The target is large ribosomal subunit protein bL12 from Prochlorococcus marinus.

Target sequence: MSKKTDEILDSLKSLSLLEASELVKQIEEAFGVSAAASAGVVMAAPGAGGGASAAGEAAEEKTEFDVILESFDAAAKIKVLKEVRNATGLGLGEAKAMVEAAPKTIKEGASKEDAEALKKAIEAVGGKVTLK

Starting antibody Fv, numbered sequentially along each chain: VH: DVQLQESGPSLVKPSQTLSLTCSVTGDSISSNIWSWIRKFPGNRLEYMGYVDPEGDTYYNPSLKSRISITRDTSKNQYYLDLNSVTTEDTATYYCANDDLEYWGQGTLVTVSA VL: DIVLTQSPATLSVTPGNSVSLSCRASQSVKNFLHWYQQKSHESPRLLIKYASERESGIPSRFRGRGRGTRFRLSINSVETEDFGMYFCQQTRGDPLTFGGGTKLEIK

Structure prediction before any mutation:
């Protein structure tokens, strides 16, 4: 390793966790890049630290989504109903009431994959869906 | 002014297939969900299943291996087939819409040797 | 399956008096509970939807109430045309299920 690299390493060893976090931010600004893979790995590994929560919240993407039926074309109502029933397991009457009450949350706490699949299915038949 | 009318045989022998027709007027069967319900002697009602606008079906799990609901949109009719009947399938059979707001007048089917 | 238990099985009443019919669900059906009347030789007739909403053309003497697992149908000042079977029915869970019925008969 070069003498310069060794000096930098020694200096890094003397930094507190807070100072190291600030340095990572300054490096990202200086180089105009996101160290998301490196910072995400570092921040995720020590992610129990409260200080990382503010800076590392970009790495805490939502893993659960609420699926909201916003609207649907009148001609698509029965097809949207079918997709809502398939996804929720609700009886015909409850699913129909839920669809007719749009905008309405039709599923809570779904995984990203399930939420996106349901959104795609409903939008394919003429509904409009928002994930939150 | 949706009207439904059941038709089919009133007597079926054990082990045969019970086949009924529901004729619908005042609405297109391809635009709604259409149901079959039966009422046993002793006043017990059982929801049997439905067919939807895409021709897909839901069946009561108690009947799943024996029941088939189909449709013919050109005749505006939908159908019930119940296979391998026994005397316990003796009932009045009704067709109805999705909300069970409009019912046919019902047809009594007796299963007897 | 969601079981609906109706009581009493038979209710004898003199016309002009009021009655109350009970329906109990084995688990919550929220307000997805509906009431039907069936007279002899007729098809079921929807009276009350969503626990308390009278269907069009149903006289105001019919009132539904309840939520969750316990529901009642009240008939104030029973008329002679009211005699027959009454069924509750739920639409919260599949399969849709009916109660065993209450027969309303003249005392």
């Amino acid at each position: 390793m070069s003498k310069k690299t060794d000096e930098i390493l020694d200096s890094l060893k003397s930094l507190s966790l807070l100072e190291a976090s600030e340095l990572v931010k300054q490096i990202e600004e200086a180089f105009g890049v996101s160290a998301a893979a490196s910072a995400g790995v570092v921040m995720a590994a020590p992610g129990a630290g409260g200080g990382a929560s503010a800076a590392g919240e970009a790495a805490e993407e939502k893993t659960e989504f609420d699926v909201i039926l916003e609207s649907f074309d009148a001609a698509a109502k029965i097809k949207v109903l079918k997709e809502v029933r398939n996804a929720t397991g609700l009886g015909l009457g409850e699913a129909k009431a839920m669809v007719e009450a749009a905008p309405k949350t039709i599923k809570e706490g779904a995984s990203k994959e399930d939420a996106e699949a349901l959104k795609k299915a409903i939008e394919a038949v003429g509904g409009k869906v928002t994930l939150k | 002014d949706v009207q439904l009318q059941e038709s089919g045989p009133s007597l079926v022998k054990p082990s045969q297939t019970l086949s009924l027709t529901c004729s619908v007027t005042g609405d297109s069967i391809s635009s709604n969900i259409w149901s079959w319900i039966r009422k046993f002697p002793g006043n017990r009602l059982e929801y049997m299943g439905y067919v939807d606008p895409e021709g897909d079906t839901y069946y009561n799990p108690s009947l799943k291996s024996r029941i088939s609901i189909t449709r013919d949109t050109s005749k505006n009719q939908y159908y019930l087939d119940l296979n391998s009947v026994t005397t316990e399938d003796t009932a009045t059979y009704y067709c109805a819409n999705d909300d069970l707001e409009y019912w046919g007048q019902g047809t009594l089917v007796t299963v007897s040797a | 399956d969601i079981v609906l238990t109706q009581s009493p099985a038979t209710l004898s009443v003199t016309p002009g008096n009021s009655v109350s019919l009970s329906c109990r669900a084995s688990q919550s059906v929220k307000n997805f509970l509906h009431w039907y009347q069936q007279k002899s030789h007729e098809s079921p007739r929807l009276l009350i939807k969503y626990a308390s909403e009278r269907e069009s053309g149903i006289p105001s003497r019919f009132r539904g109430r309840g939520r969750g697992t316990r529901f009642r149908l009240s008939i104030n000042s029973v008329e002679t045309e009211d005699f027959g079977m009454y069924f509750c029915q739920q639409t919260r869970g599949d399969p849709l299920t009916f109660g065993g019925g209450t027969k309303l008969e003249i005392k």

All structures and binding effects described here are computational predictions, with no experimental measurement behind them.

In round 1, VH Asp98Leu + VL Thr91Lys leaves predicted affinity essentially unchanged from the starting design, which remains the current lead. In CDR-H3, VH Asp98 forms a salt bridge with target Lys96, whereas leucine packs against that lysine and target Leu92. In CDR-L3, the lysine keeps the backbone hydrogen bond to target Glu94 but loses the threonine's hydrogen bond and packing with target Gly93. The new nonpolar contacts may offset these losses.

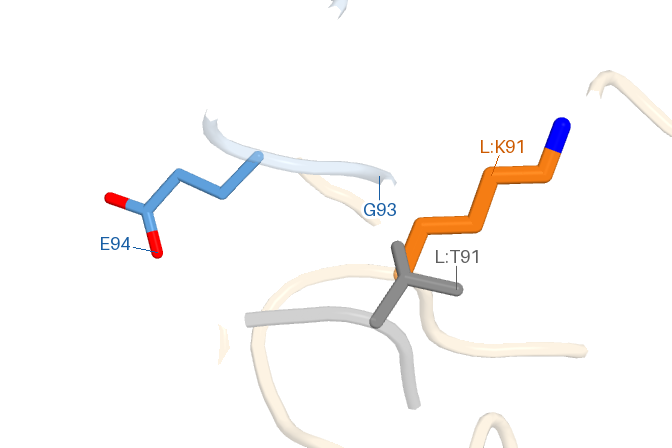
VL Thr91Lys beside target Gly93 and Glu94, with the old side chain in gray, the new one in orange and target residues in blue. Throughout, dashed lines are the polar contacts of just the one model drawn; the discussion ignores those that don't recur across predictions.

In round 2, VH Asp52Trp + VH Asp56Glu improves predicted affinity and becomes the current lead. In CDR-H2, VH Asp52 gives up its salt bridge to target Lys82, and the tryptophan lies across target Ile78, Leu81, Lys82, Arg85 and Leu92. A broad ring suits this helical surface of hydrophobic residues and long basic side chains. The longer VH Glu56 pairs with both Lys82 and Arg85 of the target, while VL Asp94 loses its bridge to that arginine. VH Glu54 also gains packing on target Lys82. This round cannot apportion the gain between the substitutions.

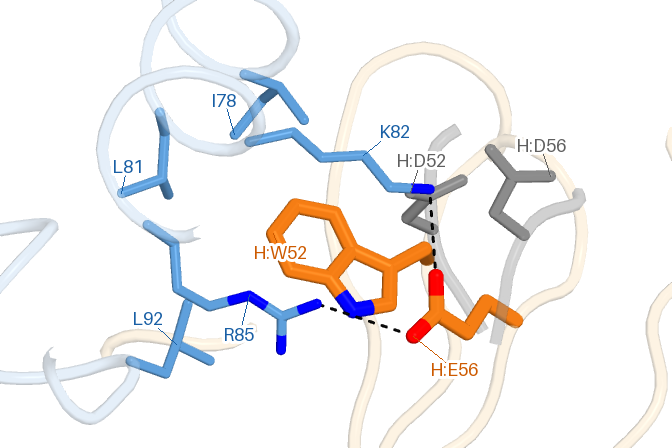
VH Asp52Trp + VH Asp56Glu with target Ile78, Leu81, Lys82, Arg85 and Leu92.

In round 3, the predicted effect of VH Trp52Tyr on target engagement is neutral, and tryptophan is retained. The smaller ring packs only on target Ile78 but adds a hydrogen bond to target Arg85. That arginine switches from VH Glu56 back to VL Asp94, and VH Glu54 stops packing on target Lys82. Polar contacts appear to compensate for the reduced coverage.

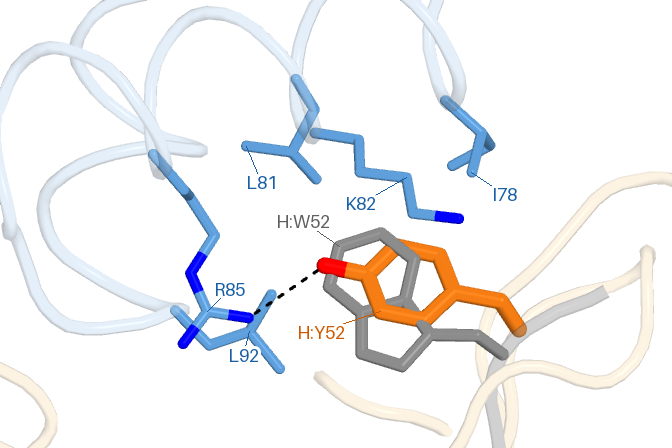
VH Trp52Tyr with target Ile78, Leu81, Lys82, Arg85 and Leu92.

In round 4, VH Trp52Asp + VH Asp99Gly shows a loss in predicted affinity and is dropped. The pair removes both the tryptophan's packing and the contacts of VH Asp99, which packs and pairs with target Lys96 while lying near the like-charged target Glu100. The variant cannot be placed reliably on the target, so its new contacts are unknown.

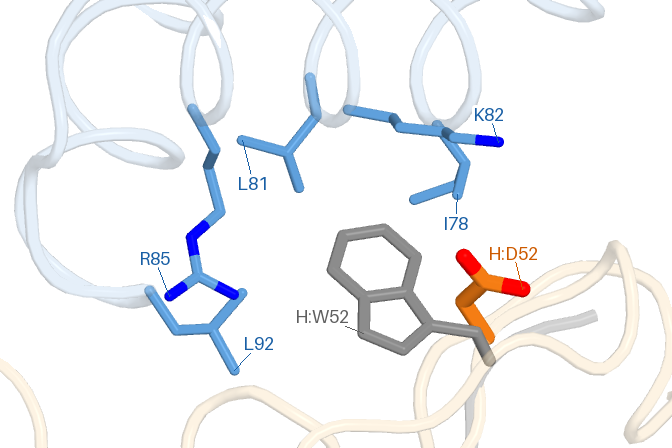
VH Trp52Asp with target Ile78, Leu81, Lys82, Arg85 and Leu92.

In round 5, VH Tyr58Phe raises predicted affinity and is carried forward. The substitution removes a hydroxyl from CDR-H2, but neither ring touches the target consistently, so the contacts do not explain the gain.

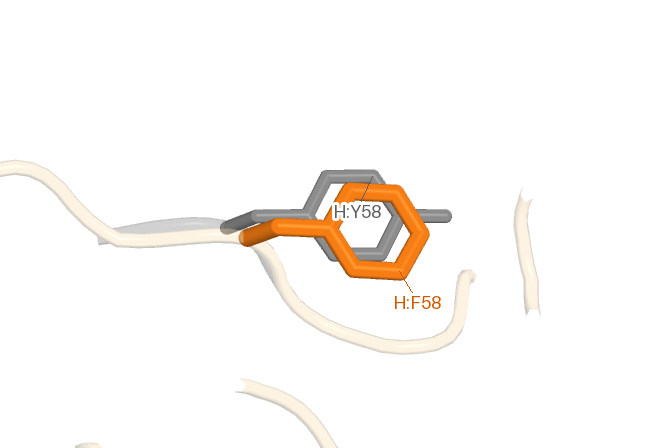
VH Tyr58Phe, with no target residue near enough to be drawn.

In round 6, modelled engagement with VL Arg92Tyr is comparable to that of the current lead, which keeps arginine. Both CDR-L3 side chains pack against target Glu94, but only arginine forms a salt bridge. That bridge seems dispensable, perhaps because VL Lys30 also pairs with the glutamate.

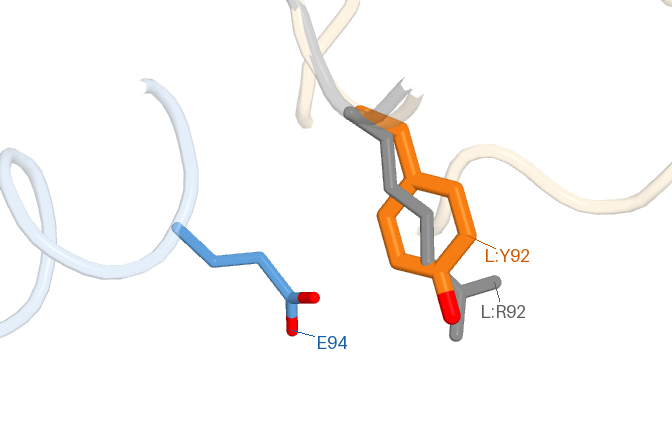
VL Arg92Tyr beside target Glu94.

In round 7, VH Trp52Asp alone causes a large loss in predicted affinity and is rejected. The variant has no reliable binding pose, so no new contacts can be assigned. A short, charged side chain presumably cannot replace the ring over target Ile78, Leu81 and Leu92. Although the starting design has aspartate here, the current lead appears to depend on the aromatic residue.

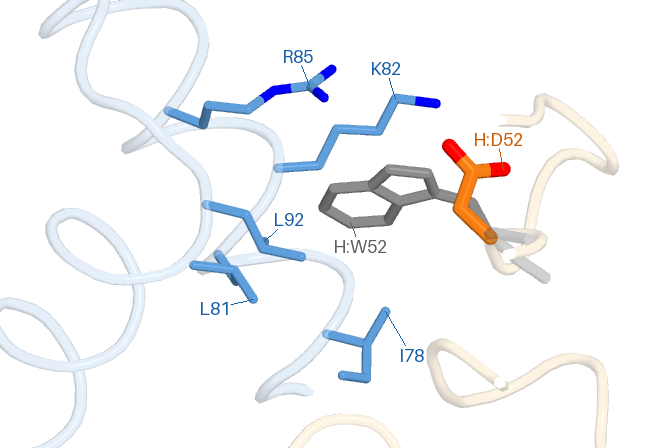
VH Trp52Asp laid onto the earlier design's pose, with target Ile78, Leu81, Lys82, Arg85 and Leu92.

In round 8, VH Tyr50Val gives a predicted affinity that is severely compromised, and tyrosine stays. This CDR-H2 ring packs against target Leu92, whereas valine makes no consistent contact. VH Glu54 also loses its salt bridge to target Lys82. Valine is probably too short to cover the leucine and may support the loop less well.

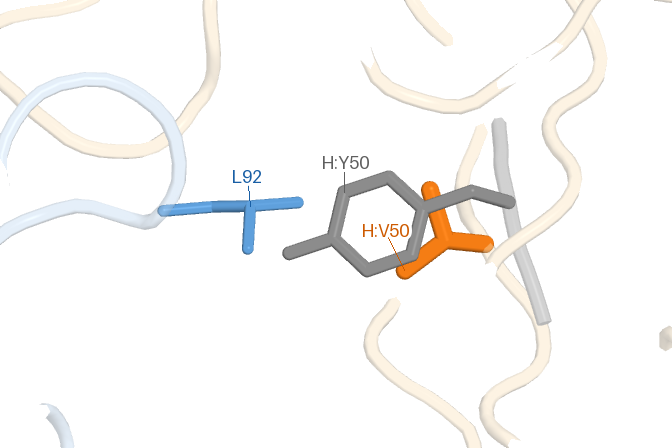
VH Tyr50Val beside target Leu92.

In round 9, VH Glu54Asp improves modelled engagement and joins the current lead. The aspartate keeps the salt bridge to target Lys82 but no longer packs against it. The contacts alone do not account for the gain, although a shorter side chain may pay less for being immobilized in the same ion pair.

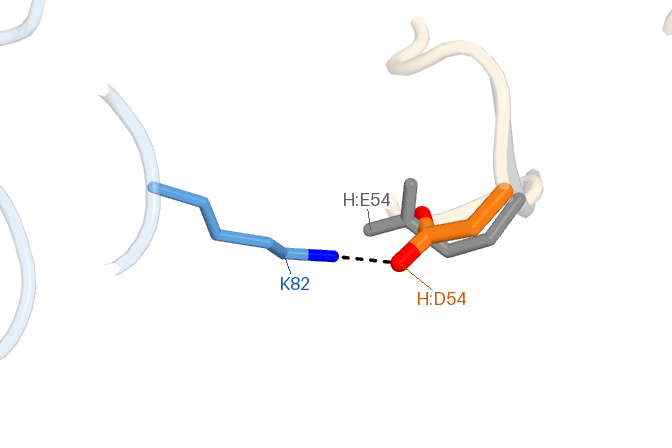
VH Glu54Asp beside target Lys82.

In round 10, VH Trp52Ile brings a steep fall in predicted affinity and is not kept. Of the surface covered by tryptophan, isoleucine reaches only target Lys82. Target Arg85 leaves VH Glu56 and engages VH Tyr50 and VL Asp94 instead. Since tyrosine is tolerated at VH position 52, the site seems to require an aromatic ring more than simple hydrophobicity.

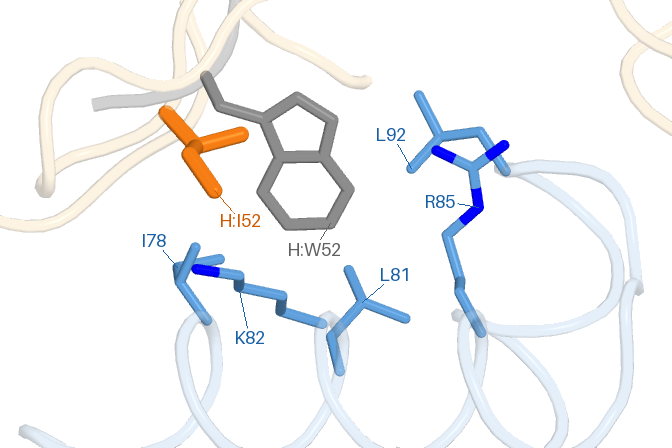
VH Trp52Ile with target Ile78, Leu81, Lys82, Arg85 and Leu92.

In round 11, VH Asp98Gly lowers predicted affinity, and the current lead stands. Glycine cannot replace the salt bridge to target Lys96, and the bridge from VH Glu56 to target Arg85 also disappears. VH Asp99 no longer lies close to target Glu100, but any relief is evidently insufficient. Together with the tolerated leucine variant of round 1, this suggests that VH position 98 needs a side chain that reaches the target lysine.

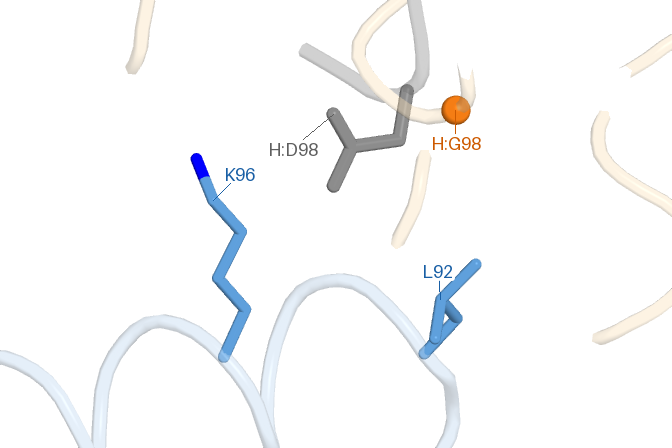
VH Asp98Gly with target Leu92 and Lys96.

In round 12, modelled engagement with VH Ser31Ile is reduced, and serine is retained. Both CDR-H1 residues only graze target Ile78, so the added hydrophobic bulk gains no real packing. Target Arg85 moves from VH Glu56 to VL Asp94, but the same exchange is tolerated in round 3, leaving the cause uncertain.

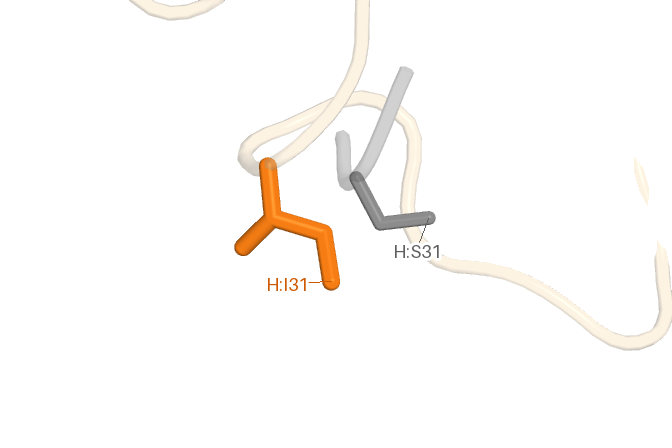
VH Ser31Ile, with no target residue near enough to be drawn.

In round 13, VH Glu56Trp + VL Tyr50Leu shows a large loss in predicted affinity and is discarded. The tryptophan still packs on target Lys82 but forfeits the salt bridges to it and to target Arg85. In CDR-L2, leucine loses the tyrosine's contact with target Ala97. New contacts from VH Tyr50, VL Thr91 and VL Arg92 to target Arg85, Gly93 and Gly91, respectively, do not compensate. Either substitution could be responsible.

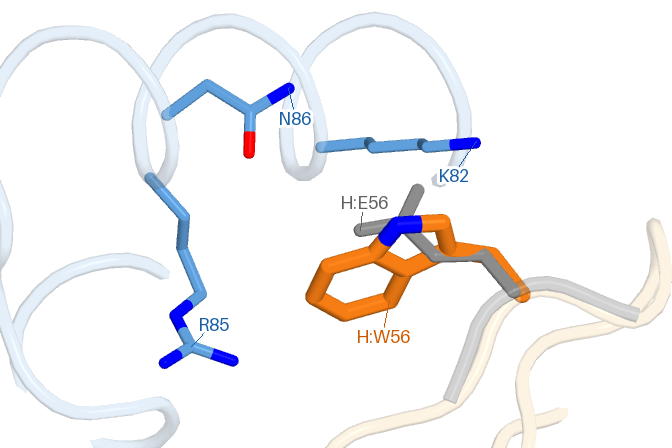
VH Glu56Trp with target Lys82, Arg85 and Asn86, the old binder laid onto the new pose.

In round 14, VH Ser31Asn + VH Asn32Asp improves predicted affinity and becomes the current lead. Both positions remain in only light contact with target Ile78, and the asparagine now also brushes target Ala75. VH Ile33 stops packing on target Ile78, as does VH Glu56 on target Lys82. These changes do not explain the gain, though added negative charge may suit the lysine-rich site.

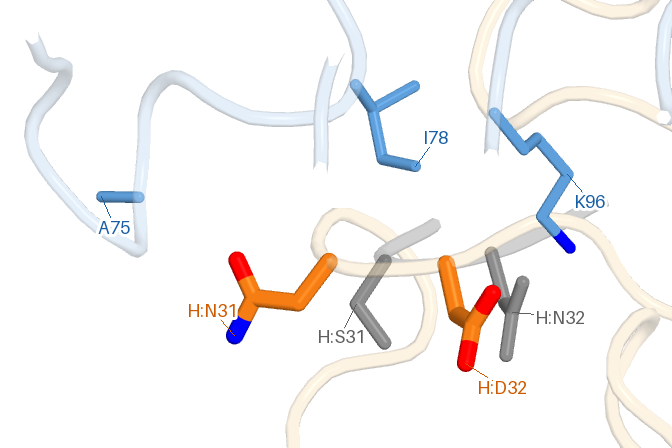
VH Ser31Asn + VH Asn32Asp with target Ala75, Ile78 and Lys96.

In round 15, VH Asn31Thr + VL Lys30Arg sharply reduces modelled engagement and is rejected. Threonine loses the slight contact with target Ala75, while the CDR-L1 arginine preserves the salt bridge to target Glu94. VH Glu56 loses its bridge to target Arg85, which hydrogen bonds to VH Tyr50 instead. VH Ile33 and VH Glu56 regain their packing, and VH Asp99 is no longer near target Glu100. These mixed shifts explain the size of the loss poorly, and neither substitution is isolated.

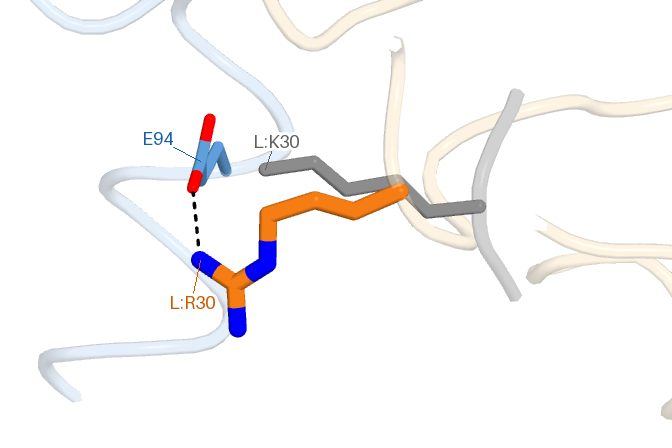
VL Lys30Arg beside target Glu94.

The best design is the round 14 variant, carrying VH Ser31Asn + Asn32Asp + Asp52Trp + Glu54Asp + Asp56Glu + Tyr58Phe with VL unchanged. Its predicted binding is far better than that of the starting design, and its interface is modelled with moderate confidence.

Final sequence: VH: DVQLQESGPSLVKPSQTLSLTCSVTGDSISNDIWSWIRKFPGNRLEYMGYVWPDGETFYNPSLKSRISITRDTSKNQYYLDLNSVTTEDTATYYCANDDLEYWGQGTLVTVSA VL: DIVLTQSPATLSVTPGNSVSLSCRASQSVKNFLHWYQQKSHESPRLLIKYASERESGIPSRFRGRGRGTRFRLSINSVETEDFGMYFCQQTRGDPLTFGGGTKLEIK

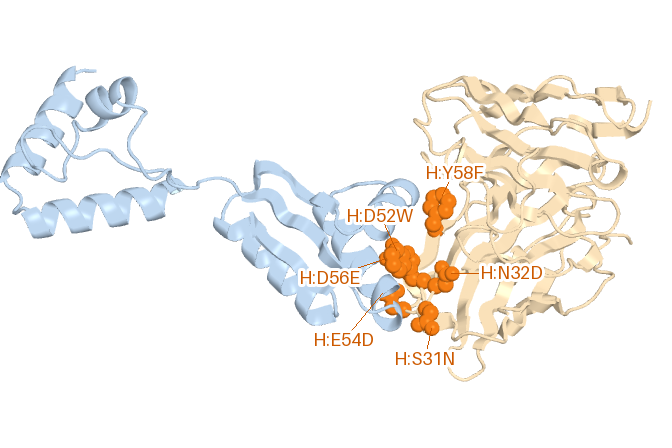
The final complex, with the target in pale blue, the binder in pale orange and side chains that differ from the start as orange spheres.

For this target, the predictions favor an aromatic center bordered by complementary charges. VH position 52 calls for tryptophan or tyrosine on the patch around target Ile78, with VH Tyr50 covering target Leu92. Acidic VH Asp54 and VH Glu56 suit target Lys82, and the glutamate also reaches target Arg85. VH Asp98 and VH Asp99 pair with target Lys96, though packing may substitute for charge at VH position 98. VL Lys30 and VL Arg92 meet target Glu94, where the arginine's charge appears optional, and VL Phe32 and VL Tyr50 cover target Ala97. Phenylalanine at VH 58 and the Asn–Asp pair at VH 31 and 32 are favored for reasons that remain unclear.

The predictions disfavor the nonaromatic residues tried at VH 50 and 52, glycine at VH 98 and isoleucine at VH 31. They also argue against giving up VH Glu56 and VL Tyr50 together, and against combining VH Thr31 with VL Arg30.